Client: The target is an HPt domain-containing protein from Pseudoalteromonas: MFNPNTIQQLKDDVGVDVLTQLMQVFLTESTKLVEQLTAKSVQQSEIERLAHSLKSCARSYGADQLADIAADIENAAKSSPELAIIESKISLLSEVHKKTLNSLPKLN

The starting nanobody, numbered sequentially, is: QLQLVESGGGLVQAGGSMRLSCAASGSISGYANGWHRQAPGKQRELVAAIAGSTTYYDDSVKGRFTISRDNTKNTVYLQMNSLKVEDTAVYYCARFVVNGGPLTYWGQGTQVTVSS

Co-folded model of the target and the binder:
């Protein structure tokens, strides 16, 4: 679930102890963004911004498949497709996010 | 209430191919669908998913498995090629829900056994 080259570069840049703290930041921030995207109160006008933020967060930490799905949601929101199509992609994102977080303990 | 029924599982030799089908009792159009698997003693894991034209594959199956669906038949497919012993599991079909919808709908599962 995490790109090993990206994780190694982060480790080289900041060391193991700081990387562990950054991965907790990733957990917290990605969860906030996914919760906002999946909330029944989410405004359609906010979906592009939230997906963009999640894409950037996930890419920075090497969660490339999560980032790719977030990018697809961002692009769909820009082109103004039907909300049901966007919501189905958000459902897929939510499931991939769960799988991504379950792999976090393996970074030690 | 939506029902999902998996079929196409069975015994296959390593390196072989198998196609799973998931028939839905209602529309799958406009939803995300997925295949999960559960090997003995392991947690159920997402293997492949589809939402519109967007697909997802677990790294362990990427390039070997292909998810597709036929919205007119309300059927989701998983084509599994180059099967390995570690692909042995019960495979479950699912339809995902968002924002206060019903729980994720699951099928009953179909056993896939890959022999060496």
């Amino acid at each position: 679930m995490f790109n090993p080259n990206t994780i190694q570069q982060l480790k080289d840049d900041v060391g193991v102890d700081v990387l562990t703290q950054l991965m907790q930041v990733f957990l917290t921030e990605s969860t906030k963004l996914v919760e906002q995207l999946t909330a029944k109160s989410v405004q359609q006008s906010e979906i592009e911004r939230l997906a963009h933020s999640l894409k950037s967060c996930a890419r920075s930490y090497g969660a490339d498949q999560l980032a790719d799905i977030a990018a697809d949601i961002e692009n769909a929101a820009k082109s103004s497709p039907e909300l049901a199509i966007i919501e189905s992609k958000i459902s897929l994102l939510s499931e991939v996010h769960k799988k991504t977080l379950n792999s976090l303990p393996k970074l030690n | 209430q939506l029902q999902l029924v998996e079929s196409g599982g069975g015994l296959v030799q390593a390196g072989g191919s198998m196609r799973l089908s998931c028939a839905a009792s209602g529309s799958i159009s406009g939803y995300a669908n997925g295949w999960h698997r559960q090997a003995p003693g392991k947690q159920r894991e997402l293997v492949a998913a589809i939402a519109g034209s967007t697909t997802y594959y677990d790294d362990s199956v990427k390039g070997r498995f292909t998810i597709s669906r036929d919205n007119t038949k309300n059927t989701v497919y998983l084509q599994m090629n180059s099967l390995k012993v570690e692909d042995t599991a019960v495979y479950y079909c699912a339809r995902f829900v968002v924002n206060g919808g019903p729980l994720t709908y699951w099928g009953q599962g179909t056993q896939v056994t890959v022999s060496s």

Consultant: Every structure and binding effect here is a computed prediction rather than a laboratory measurement.

Client: Is binding increased, decreased or unchanged by the nanobody mutation F96→T?

Consultant: Decreased, in the prediction, so the starting design remains the incumbent, our best so far. F96 in CDR3 rests against target E95, and with threonine no reliable binding pose emerges. The shorter, polar side chain probably covers that helix poorly.

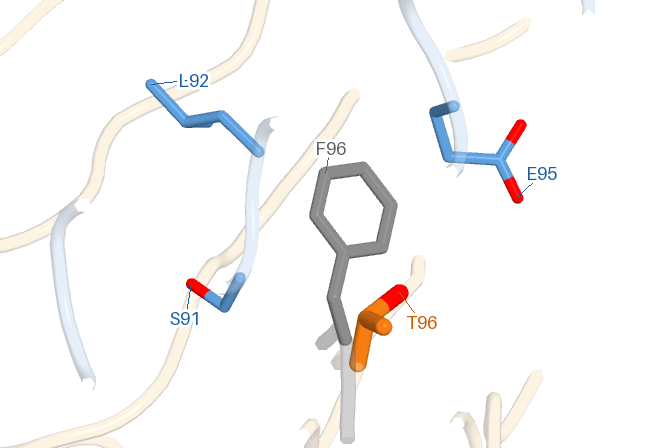
F96→T beside target S91, L92 and E95, with the old side chain gray, the new one orange and target residues blue. These views use one predicted model apiece and draw its polar contacts as dashes; the text counts only contacts that most of the models share.

Client: Does the candidate with A51→V, D58→N and V97→I lose or gain affinity?

Consultant: It loses predicted affinity, and its placement is uncertain. In CDR2, A51 nestles against target S88, K89 and L92, while D58 forms a salt bridge with target K99. CDR3's V97 only grazes target S91. Crowding at 51 or the lost charge at 58 could be responsible.

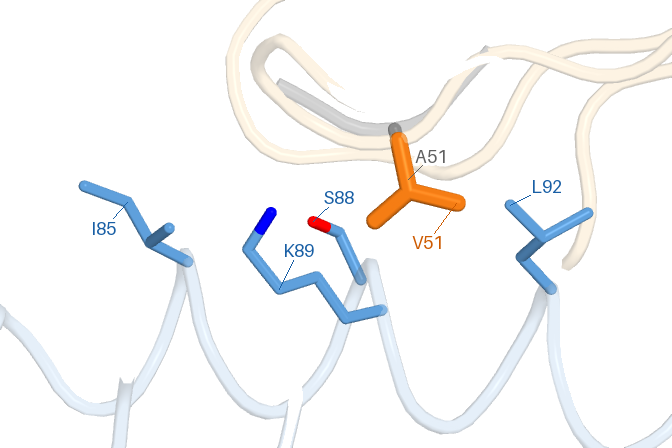
A51→V overlaid on the earlier pose, near target S88, K89 and L92.

Client: Would swapping the incumbent for A51→R, T54→S and D58→T improve our hit?

Consultant: No, a predicted setback, without a convincing pose. CDR2's T54 hydrogen-bonds to target D72 and K89. Serine keeps the hydroxyl, but arginine at 51 brings bulk and positive charge near that same lysine, and threonine at 58 cannot form a salt bridge. Any of the three may contribute.

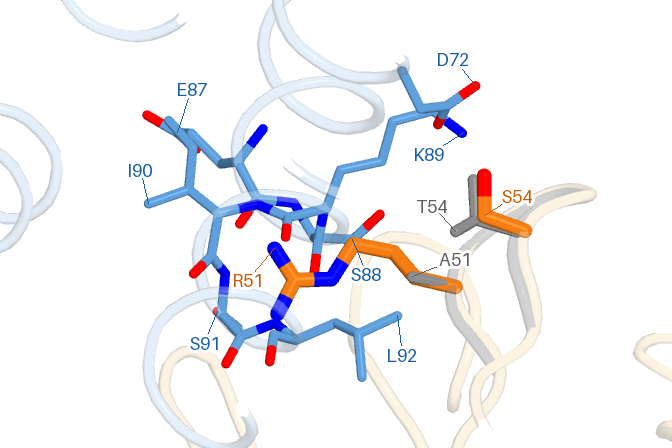
A51→R and T54→S overlaid on the earlier pose, near target D72, K89 and L92.

Client: True or false: Y57→H with N99→R would boost affinity.

Consultant: True, predicted affinity rises sharply, and this becomes the incumbent. In CDR3, N99 hydrogen-bonds to the backbone of target T38. Arginine bonds to the target's L37 backbone instead, stays against K40 and adds a salt bridge with E87. In CDR2, position 57 goes from brushing target Q65 to making a backbone hydrogen bond with it. The new charge pair plausibly helps, though neither mutation is tested alone.

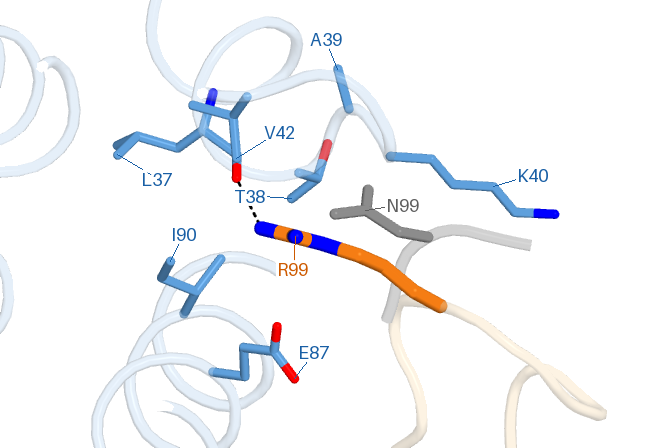
N99→R among target L37, T38, K40 and E87.

Client: Describe the binding consequence of A32→H.

Consultant: Decline. The predicted drop is large, leaving no dependable pose. A32 in CDR1 sits against target S91 and L92, where an imidazole ring probably cannot fit in place of a methyl group.

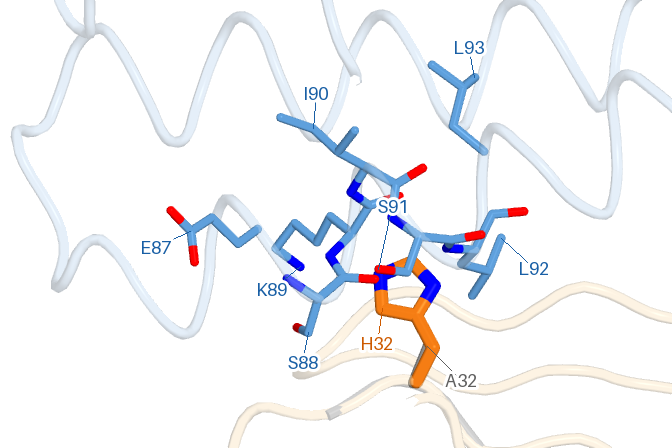
A32→H overlaid on the earlier pose, near target S91 and L92.

Client: Do G52→D, S53→R and Y56→P together weaken binding?

Consultant: Yes, severely, with no trustworthy pose predicted. In the incumbent's CDR2, G52 skims target S88 and K89, S53 hydrogen-bonds to that lysine, and Y56 lies against target M1, Q65 and V96. Proline removes the aromatic surface and constrains the backbone, while arginine may repel the lysine.

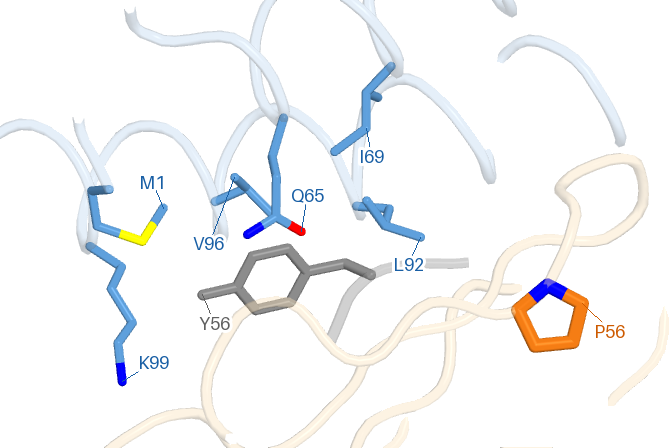
Y56→P overlaid on the earlier pose, near target M1, Q65 and V96.

Client: Classify the effect of A51→W, G52→E and T54→L on binding.

Consultant: Greatly decreased, by prediction, and the pose is unresolved. Leucine cannot make T54's hydrogen bonds to target D72 and K89. Tryptophan and glutamate also replace two tiny residues beside target S88 and K89, probably crowding the loop.

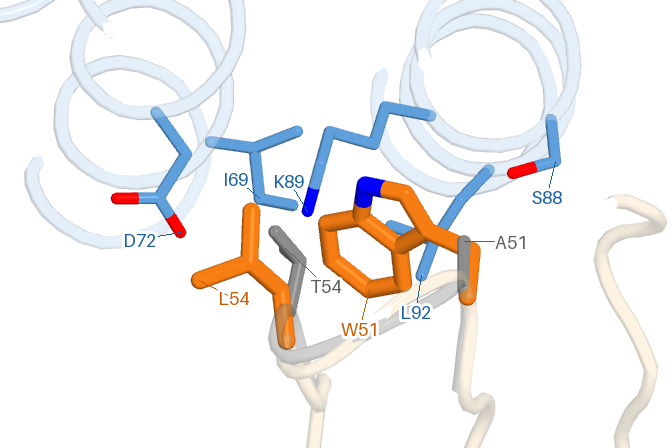
A51→W and T54→L overlaid on the earlier pose, near target D72, S88 and K89.

Client: Does A51→V with R99→E lose or gain affinity?

Consultant: It loses a great deal of predicted affinity and finds no clear placement. Glutamate puts a negative charge where arginine pairs with target E87, which suggests repulsion. Valine may also be too wide for the space against target S88, K89 and L92.

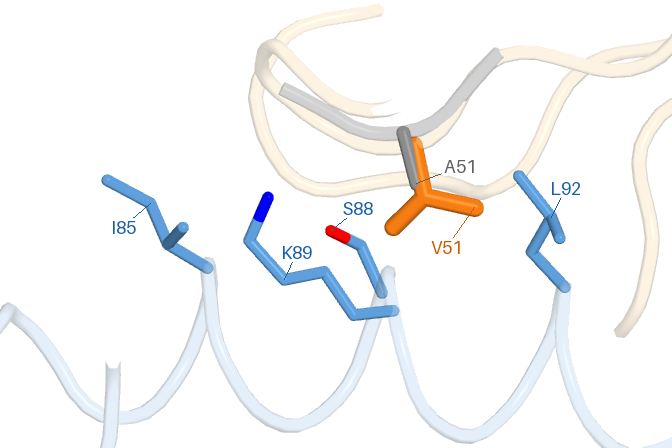
A51→V overlaid on the earlier pose, beside target I85, S88, K89 and L92.

Client: Would swapping the incumbent for G100→D improve our hit?

Consultant: Yes, a predicted improvement, and it is carried forward. The CDR3 glycine hardly reaches target K40, whereas aspartate forms a salt bridge with this loop lysine. As this is the only mutation, the added charge pairing is a likely explanation.

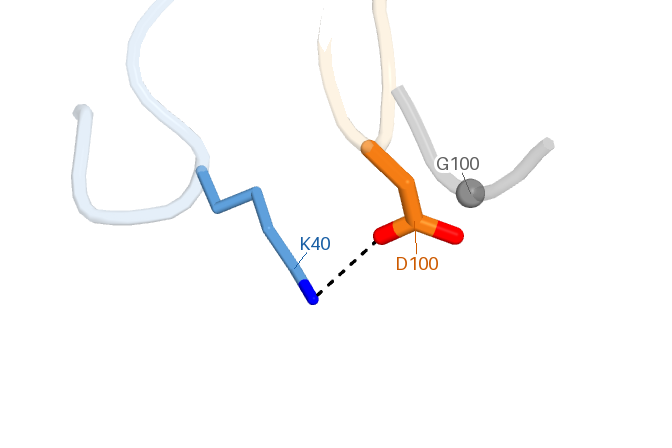
G100→D beside target K40.

Client: True or false: A32→T, T54→R and R99→H would boost affinity.

Consultant: False; predicted affinity falls steeply, with no credible pose. Threonine enlarges a residue tucked against target S88, S91 and L92. Arginine could in principle pair with target D72, but may be too long to replace T54. Histidine, mostly neutral, is a poor substitute in R99's salt bridge with target E87.

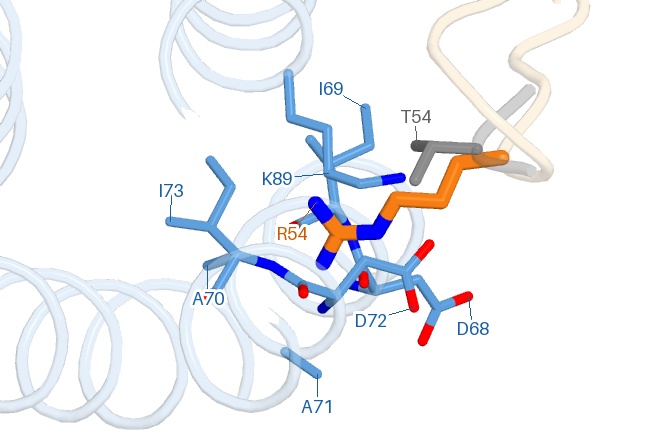
T54→R overlaid on the earlier pose, near target I69, D72 and K89.

Client: Give me a verdict on G30→I, S53→E and T54→K.

Consultant: Decline. It is a large one in the prediction, and the pose is undetermined. CDR1's G30 only brushes target A84 and S88, and S53 now just grazes target K89. I suspect the lysine most, since it removes T54's hydroxyl and brings positive charge near target K89, but its effect is not isolated.

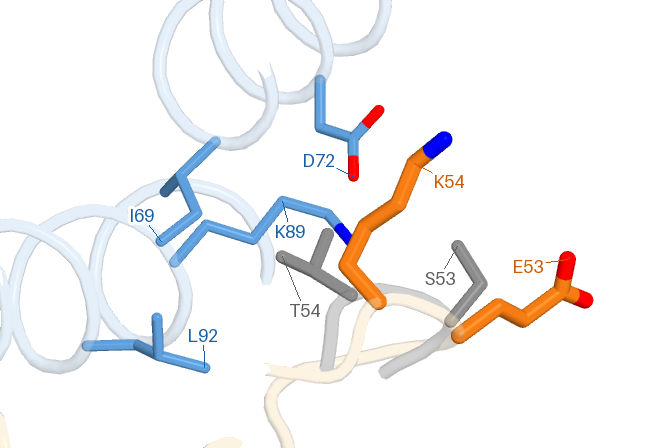
T54→K and S53→E overlaid on the earlier pose, near target D72 and K89.

Client: Does V98→S weaken binding?

Consultant: Yes, it is predicted to. V98 in CDR3 fits against target T38 and S91, while serine keeps only a faint touch on the latter. Binder A32 also loses its packing with target S91, and framework L46 with target V96. Valine's nonpolar bulk seems to help seat the nanobody.

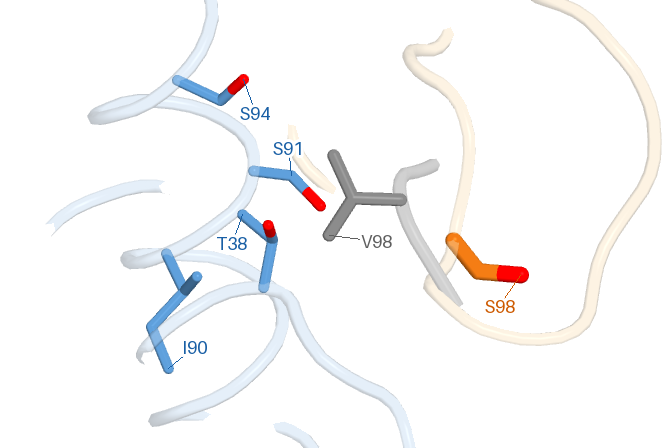
V98→S beside target T38 and S91.

Client: How would you classify binding with T54→L, Y56→H and H57→Q?

Consultant: Sharply decreased, with no settled pose predicted. Leucine forfeits the hydrogen bonds to target D72 and K89, and histidine offers a smaller ring to target M1, Q65 and V96. Binder H57 bonds to target Q65 through its backbone, which glutamine could also do, so that mutation is harder to judge.

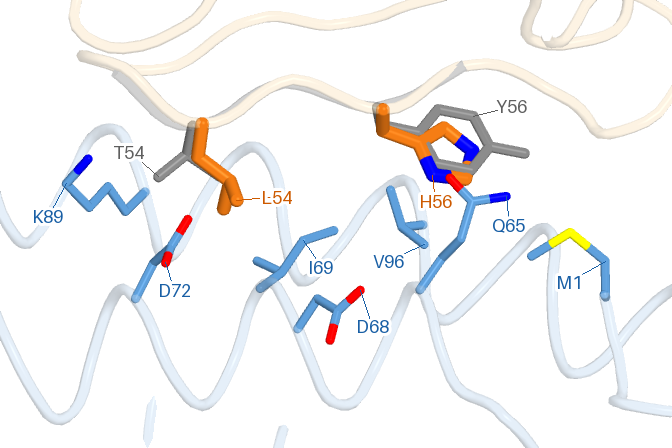
Y56→H and T54→L overlaid on the earlier pose, near target Q65, D72, K89 and V96.

Client: Does the candidate with G30→H, N33→L and F96→L lose or gain affinity?

Consultant: It gains predicted affinity and becomes the incumbent. H30 lies against target A84 and I85, a patch glycine scarcely reaches, and L96 meets target L92 where phenylalanine meets E95. CDR1's position 33 has no steady contact either way. Better nonpolar packing may outweigh the losses, which include framework E45's salt bridge with target K99, but no single mutation can take the credit.

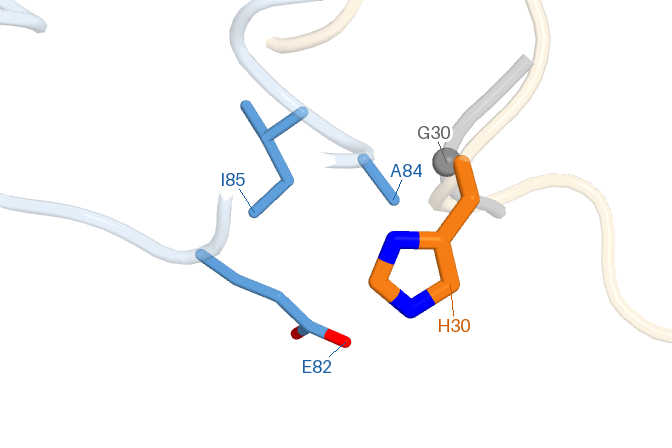
G30→H beside target E82, A84 and I85.

Client: Would swapping the incumbent for G52→A improve our hit?

Consultant: No, it is a lateral change in the prediction, so the incumbent stays. Like glycine, alanine skims target S88 and K89, and it also brushes I85. Binder A51 loses its backbone hydrogen bond to target K89, and D59 its packing against target M1. A methyl appears tolerated without adding anything overall.

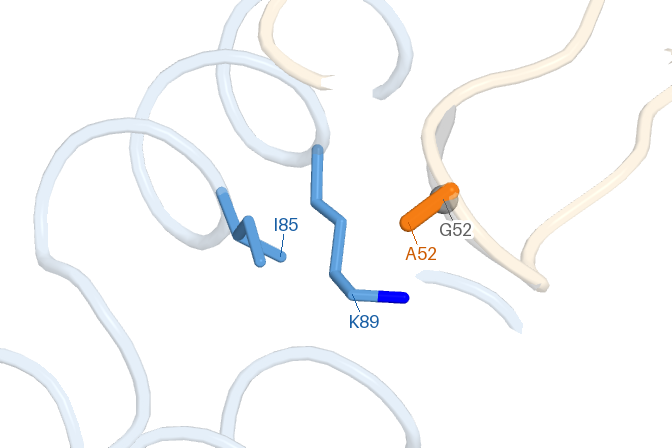
G52→A beside target I85 and K89.

Client: True or false: H30→W, L96→S and V98→L would boost affinity.

Consultant: False; computed affinity goes far down. Tryptophan keeps target A84 and I85 and adds E82. However, serine gives up target L92 for a glancing contact with S91, and leucine at 98 loses valine's hold on target T38 and S91. The CDR3 losses probably dominate.

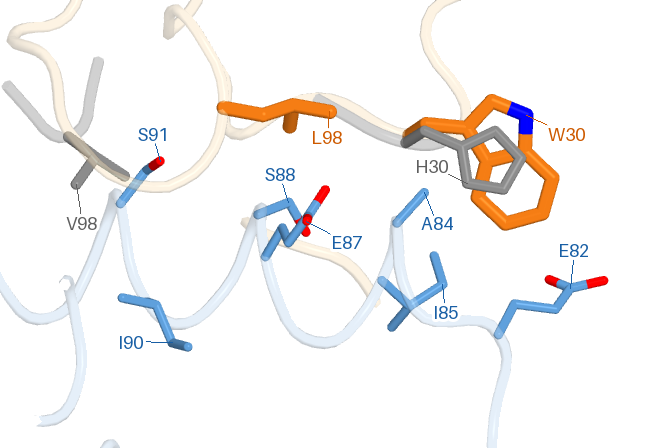
H30→W and V98→L near target E82, A84, I85 and S91.

Client: What follows from T55→S with L96→V?

Consultant: Decline. The predicted loss is large, and the nanobody shifts position. CDR2's residue 55, previously without steady contact, now grazes target V18, while residue 96 leaves target L92 for L22. Valine may be too short for leucine's role, though these contacts alone do not explain the move.

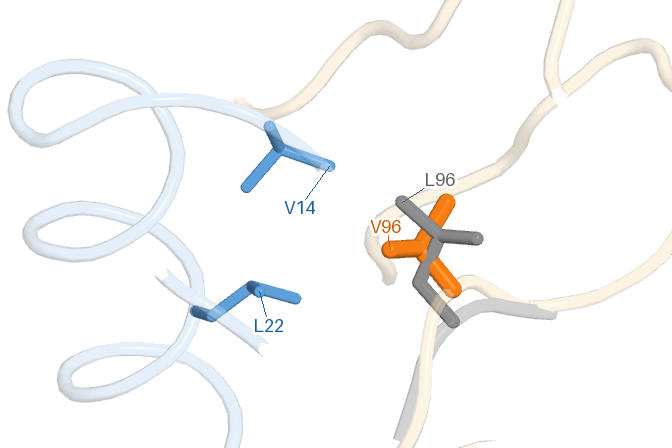
L96→V near target V14 and L22, with the old binder overlaid on the new pose.

Client: Which design is best overall?

Consultant: The one carrying G30→H, N33→L, Y57→H, F96→L, N99→R and G100→D. It is predicted to bind far better than the start, with a confidently modelled interface: QLQLVESGGGLVQAGGSMRLSCAASGSISHYALGWHRQAPGKQRELVAAIAGSTTYHDDSVKGRFTISRDNTKNTVYLQMNSLKVEDTAVYYCARLVVRDGPLTYWGQGTQVTVSS

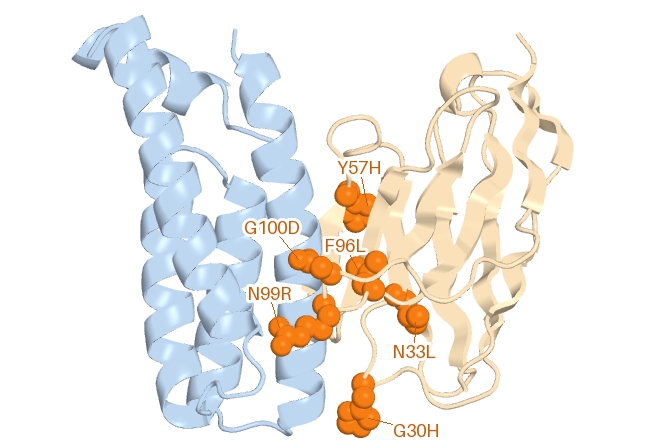
The whole final complex, with the target pale blue, the binder pale orange and side chains that differ from the start as orange spheres.

Client: What does this target want from a binder?

Consultant: The predictions favor a close fit against its helices. That means small alanines at binder positions 32 and 51 near target S88, threonine at 54 to hydrogen-bond with target D72 and K89, and tyrosine at 56 across target M1, Q65, V96 and K99. They also favor leucine at 96 against target L92, valine at 98 against target T38 and S91, and possibly histidine at 30 over target A84 and I85.

Around that core, they favor complementary charges. Binder D58 pairs with target K99, and binder D100 with a target lysine, initially K40 but K98 in the final model. Binder R99 pairs with target E87 when introduced, though that contact is not evident in the final interface, so these CDR3 partners are less certain.

The predictions argue against bulk at 32 or 51, replacing T54 or Y56, serine at 98, and short side chains at 96. Much of that evidence comes from combined mutations; only the penalties for A32→H, F96→T and V98→S are isolated.